Sequence changes in a minibinder against a malectin domain-containing protein

The target is a malectin domain-containing protein from an unclassified Pseudanabaena.

Target sequence: MSTADARTCTPLQVVGGSGTQVEKKITPGGTLLTNDNWNTDFAVPSGTNFNRYVAAITPKDNANYSIKFFLKYSNNTVDKYYDQTSALKKGKLLLISGEPRARESPYQINILVGGLEAIGTEYSLTVSGCY

Starting binder sequence: NKEEKKEAEIQKLRKQLRDLAIEGRKLPKEYYAFRDKHGPNSPAFLKMYPVFMAKGRKILEKKKKVMKELDEVEAQ

Every structure and outcome described here is a computed prediction rather than a measurement.

The first mutant changes the binder's R to D at position 14 and L to Y at position 17. In the starting parent sequence, R14 forms a salt bridge with target D61 and contacts target G120 and T121, while L17 rests on target I119. This variant is predicted to bind far worse, with no reliable pose, and is dropped. Aspartate may repel target D61, and tyrosine may be too large.

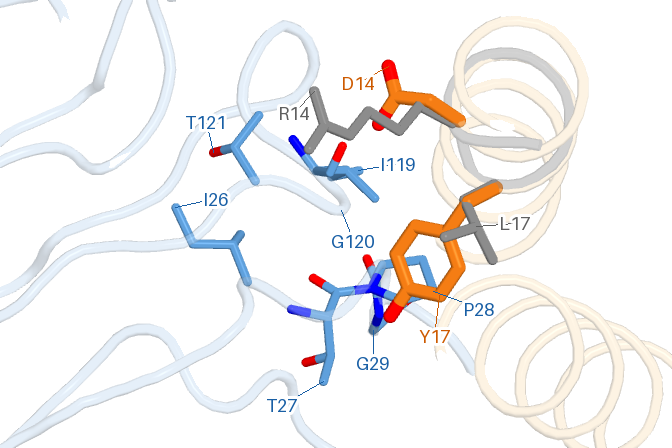
R to D at position 14 and L to Y at position 17, overlaid on the parent's pose near target I119, G120 and T121, with old side chains gray, new ones orange and target residues blue. In every panel, a dashed line is a polar contact in that particular model; the text goes by what most predictions agree on, which may be fewer bonds.

The next mutant has P to T at position 28 and G to S at position 56. The proline lies against target T31 and L32, and the glycine grazes target L33. Predicted affinity stands above that of the parent sequence, and both changes are carried forward. Threonine keeps the target L32 contact, while serine meets target L32 and L33 and hydrogen bonds to the L32 backbone, plausibly anchoring this loop.

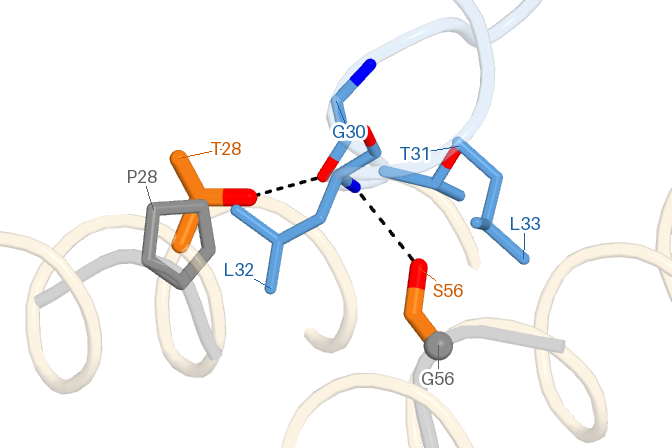
P to T at position 28 and G to S at position 56, beside target G30 through L33.

R to V at position 18 comes with E to Q at position 74. The arginine leans on target L116, and the glutamate pairs with target K25 near the like-charged E122. Modelled binding is diminished, so the parent stays. Valine hardly reaches the target, and glutamine reduces the salt bridge to a hydrogen bond. Either loss could matter.

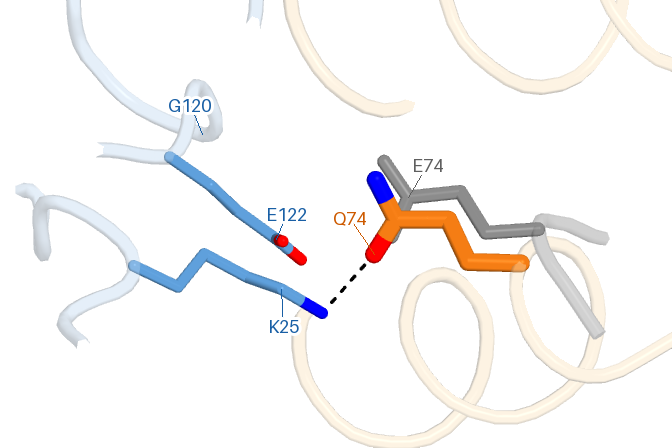
E to Q at position 74, with target K25, G120 and E122.

Another mutant takes T to S at position 28, which touches target L32, and L to H at position 60, which touches target L33 and T34. Computed binding stays about where it was, and the parent is kept. Serine only brushes the loop and histidine retains just target T34, suggesting some tolerance for lighter packing here.

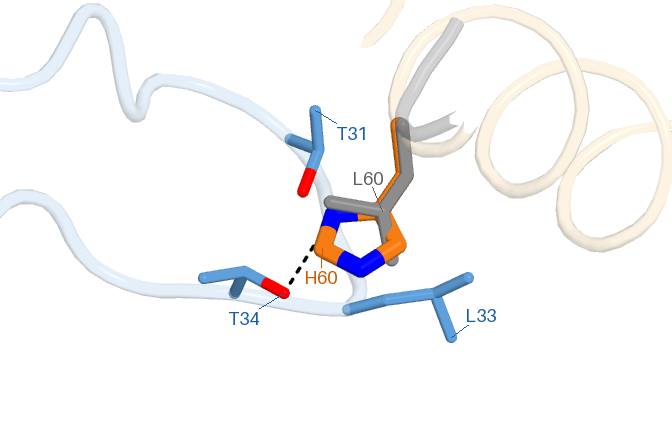
L to H at position 60, with target T31, L33 and T34.

T to Y at position 28 and Y to Q at position 31 replace residues that both sit against target L32. The prediction is a large loss in affinity, and the binder cannot be placed reliably. The new tyrosine may crowd the loop, while glutamine offers the target leucine less nonpolar surface.

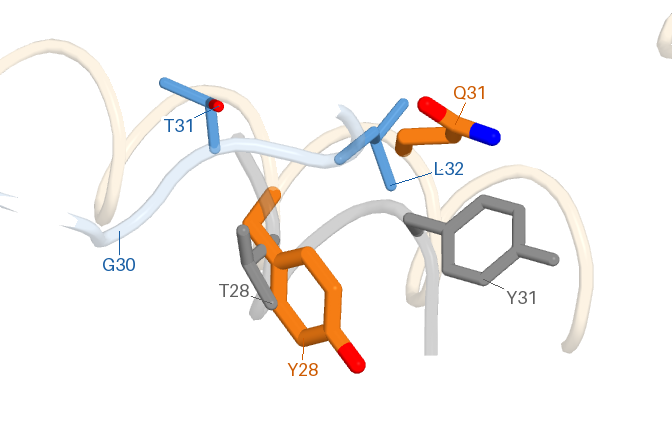
T to Y at position 28 and Y to Q at position 31, near target G30, T31 and L32.

Next come L to M at position 60, against target L33 and T34, and E to R at position 74, paired with target K25. This variant is expected to bind worse. Methionine keeps the leucine's contacts, but binder R74 takes over the bonds to target D61 and G120 from binder R14. That exchange may not be the cause, since the methionine's fit could also matter.

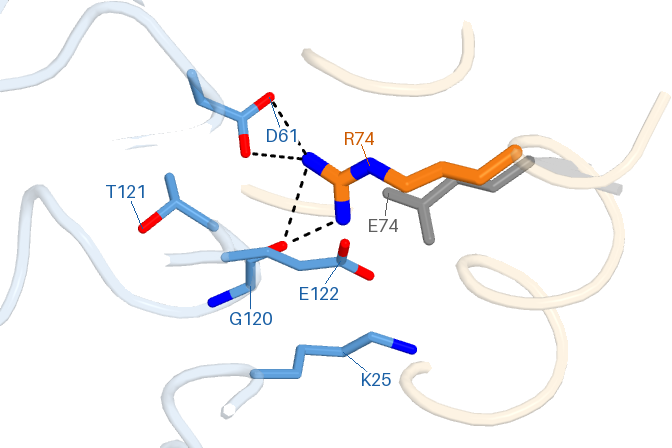
E to R at position 74, with target K25, D61 and G120.

R to Y at position 14 is combined with L to Y at position 70. Both old residues touch target G120, and the arginine also pairs with target D61. Predicted affinity falls far below that of the parent sequence, with no dependable pose. Tyrosine cannot form the salt bridge, and the rings may crowd each other.

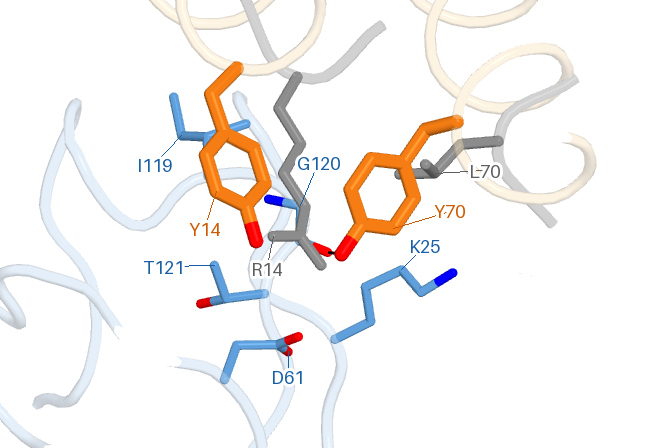
R to Y at position 14 and L to Y at position 70, around target K25, D61 and G120.

A mutant with L to I at position 17 and I to F at position 22 alters the residues covering target I119 and L116, respectively. Modelled binding is greatly diminished, and no clear pose emerges. Both changes remain hydrophobic, so shape or size is the likelier problem.

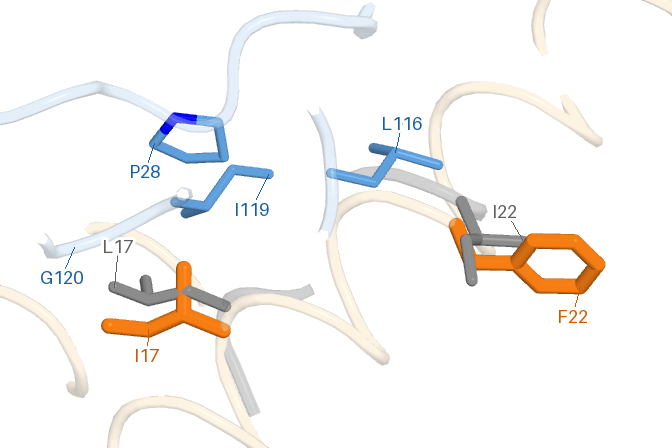
L to I at position 17 and I to F at position 22, with target L116 and I119.

R to E at position 14 replaces the partner of target D61. It comes with R to T at position 25, where the current parent's arginine contacts target G30 and W38 and forms a salt bridge with target D36. Computed binding gets much worse, leaving the pose uncertain. Removing positive charges that face target aspartates, and adding a negative one, is a plausible cause.

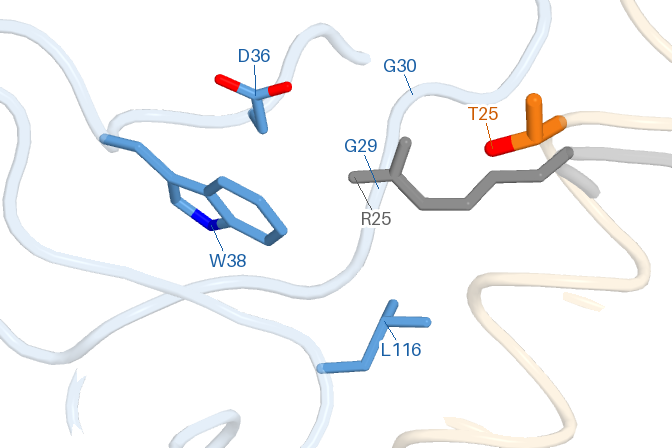
R to T at position 25, with target G30, D36 and W38.

A to M at position 21 accompanies R to I at position 25. The alanine sits on target P28, and the arginine engages target G30, D36 and W38. The computed result is a large loss in affinity. Methionine spreads across target P28, G29, W38, L116 and I119, while isoleucine only skims target G30. The added contacts may reflect crowding more than good fit.

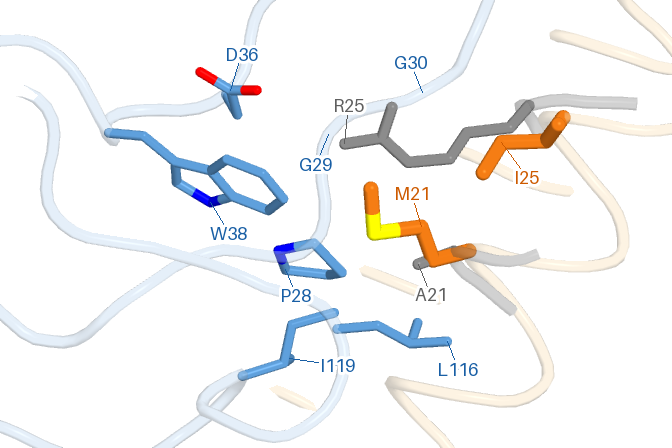
A to M at position 21 and R to I at position 25, among target P28, D36, W38 and L116.

The following mutant has R to E at position 18, next to target L116, and L to I at position 70, next to target G120. It is predicted to bind far worse and has no trustworthy pose. Repulsion between the new glutamate and nearby target E117 is one possible reason.

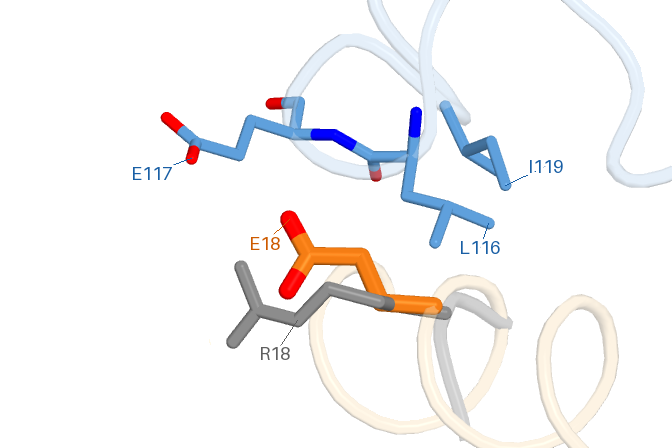
R to E at position 18, overlaid on the parent's pose beside target L116, E117 and I119.

G to A at position 24 is paired with R to I at position 25. The glycine grazes target G30, and the arginine holds target G30, D36 and W38. Expected affinity stands below that of the parent sequence. Alanine adds little contact and isoleucine loses the arginine's interactions, including a backbone hydrogen bond with target G30. A new bond from binder S56 to target T31 apparently fails to compensate.

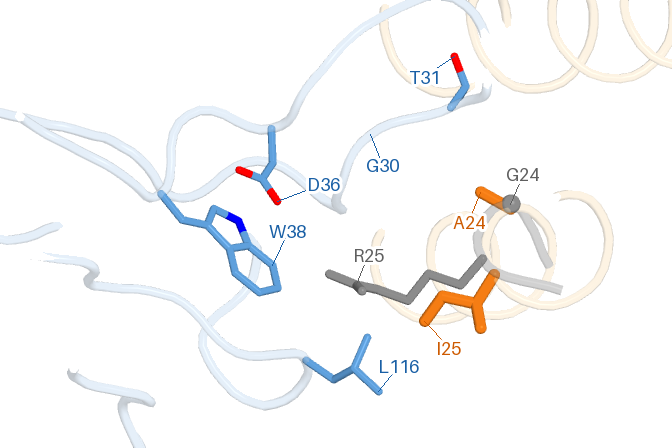
G to A at position 24 and R to I at position 25, with target G30, T31, D36 and W38.

G to R at position 24, beside target G30, comes with K to N at position 63. The lysine lies along target P28 and T31 and hydrogen bonds to the target G29 backbone. Predicted binding is sharply diminished, with no settled pose. Arginine may lack room against the loop, and asparagine may be too short to reach it.

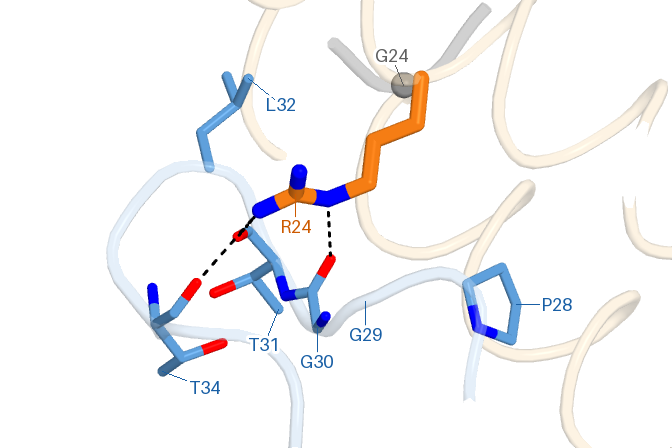
G to R at position 24, with target G29, G30, T31 and L32.

Another mutant takes L to A at position 17, on target I119, and E to K at position 74, opposite target K25. Modelled binding stays roughly where it was, and the parent is retained. Alanine makes only faint contact. Lysine displaces binder R14 from target D61 and G120, much as arginine does, but also pairs with target E122, which may offset the lost packing.

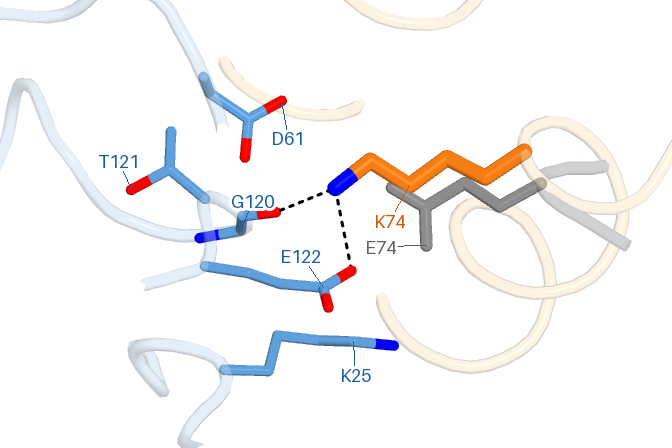
E to K at position 74, with target K25, D61, G120 and E122.

R to F at position 14 and R to F at position 57 replace the partner of target D61 and a neighbor of target L33, respectively. The prediction is a steep loss in affinity, without a reliable pose. The missing salt bridge is again a suspect, though the changes cannot be separated.

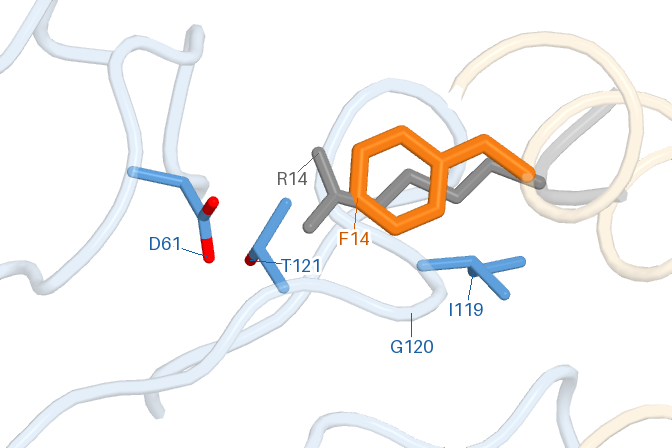
R to F at position 14, with target D61, G120 and T121.

R to Y at position 14 is now joined by E to Q at position 74, changing the residues paired with target D61 and K25. This variant is expected to bind far worse, and its placement is unresolved. Neither neutral replacement can form a salt bridge, which probably loosens this end of the interface.

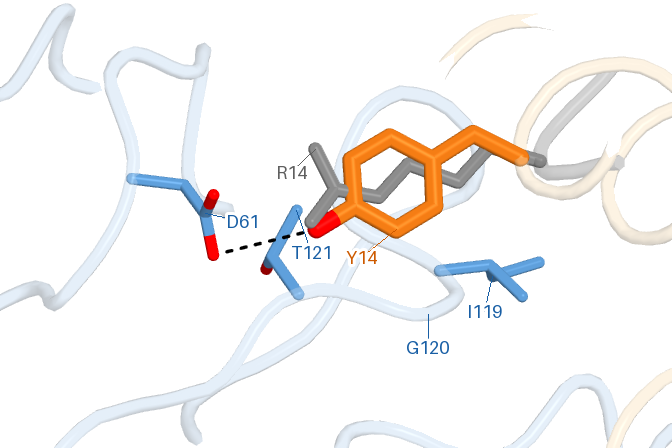
R to Y at position 14, with target D61, G120 and T121.

R to N at position 25 comes with K to Q at position 63. The arginine contacts target G30, D36 and W38, and the lysine contacts target P28, G29 and T31. Predicted affinity stands far above that of the parent sequence, and this mutant becomes the parent. Asparagine keeps only the backbone bond with target G30, while glutamine still touches target P28 and bonds to the G29 backbone. The contacts become fewer and do not explain the gain.

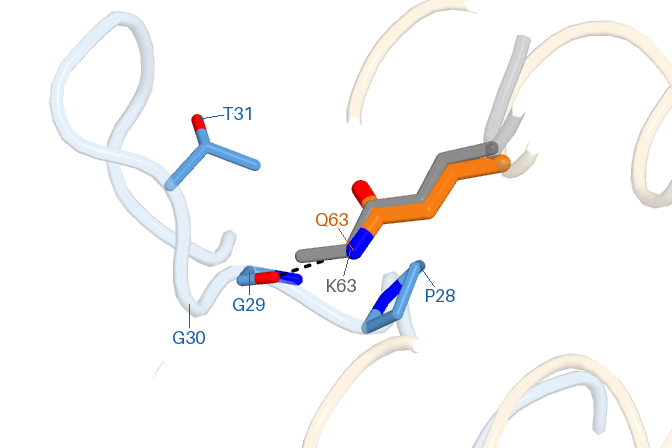
K to Q at position 63, with target P28 through T31.

The next mutant has R to K at position 18, which rests on target L116, and G to F at position 24, which grazes target G30. Computed binding is greatly diminished. Lysine forms a salt bridge with target E117 and phenylalanine covers target G30 through L32, but binder Q63 loses its bond to target G29 and binder L60 leaves target L33. The ring may be wedging the loop away.

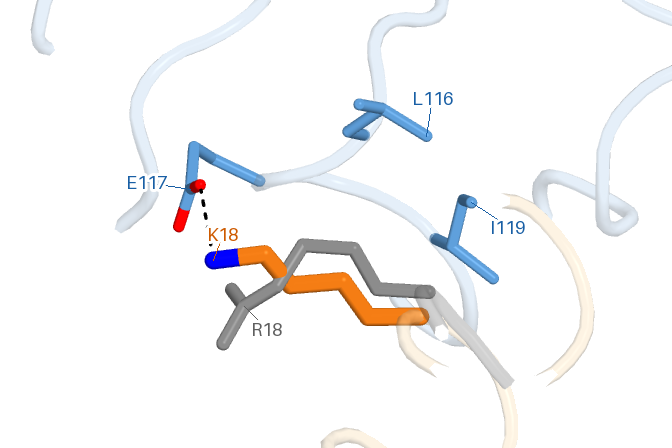
R to K at position 18, with target L116, E117 and I119.

K to A at position 12 is combined with N to R at position 25. The lysine has no lasting target contact, and the asparagine bonds through its backbone to target G30. Predicted binding gets better, and both changes are kept. Arginine regains target D36 and W38 and adds a hydrogen bond to the target P28 backbone. It is the likelier contributor, since alanine makes no consistent contact. This also suggests that binder Q63 accounts for the earlier gain, though no mutant isolates it.

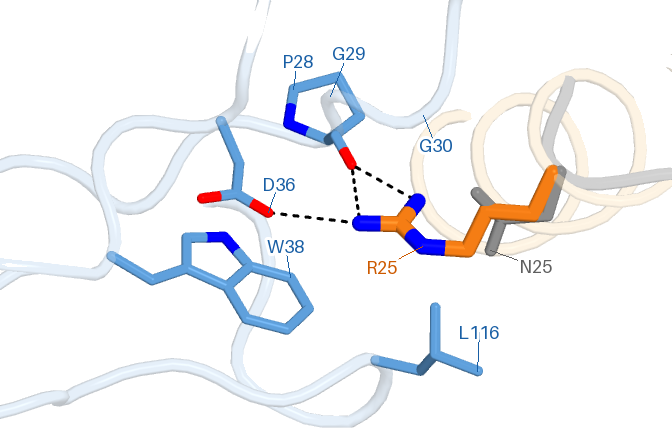
N to R at position 25, with target P28, G30, D36 and W38.

This mutant is the best design overall, with a confidently modelled interface and far better predicted binding than the start. It carries K to A at position 12, P to T at position 28, G to S at position 56 and K to Q at position 63.

Final binder sequence: NKEEKKEAEIQALRKQLRDLAIEGRKLTKEYYAFRDKHGPNSPAFLKMYPVFMAKSRKILEKQKKVMKELDEVEAQ

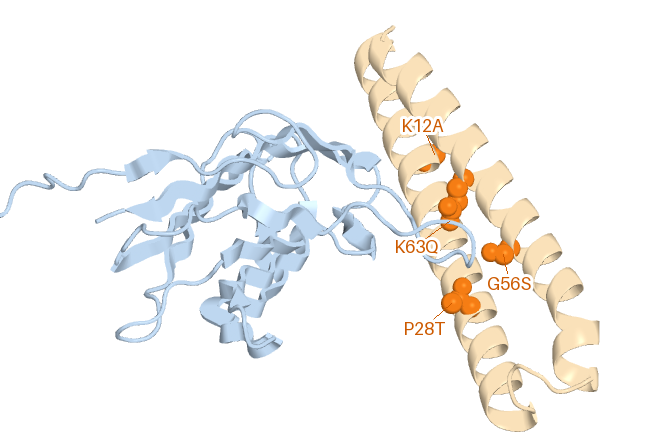
The final complex, with the target pale blue, the binder pale orange and side chains that differ from the start as orange spheres.

The predictions favor a binder whose helices hold the target loop from P28 to T34 through hydrogen bonds to its backbone and packing around its leucines. Binder T28, S56 and Q63 supply neutral polar groups for the bonds, while binder Y31, M53, R57 and L60 cover target L32 and L33. Arginine is favored at binder position 14, facing target D61, and at position 25, facing target D36 and W38, where asparagine is also accommodated. Binder L17, R18 and I22 provide aliphatic surface for target L116 and I119, and the acidic D71 and E74 of the binder meet target K25.

The predictions disfavor replacing binder R14 or R18, bulky residues at binder positions 21 and 24, isoleucine or threonine at 25, and aromatic rings at 17, 22, 28 or 70. Each of these preferences is inferred from paired changes.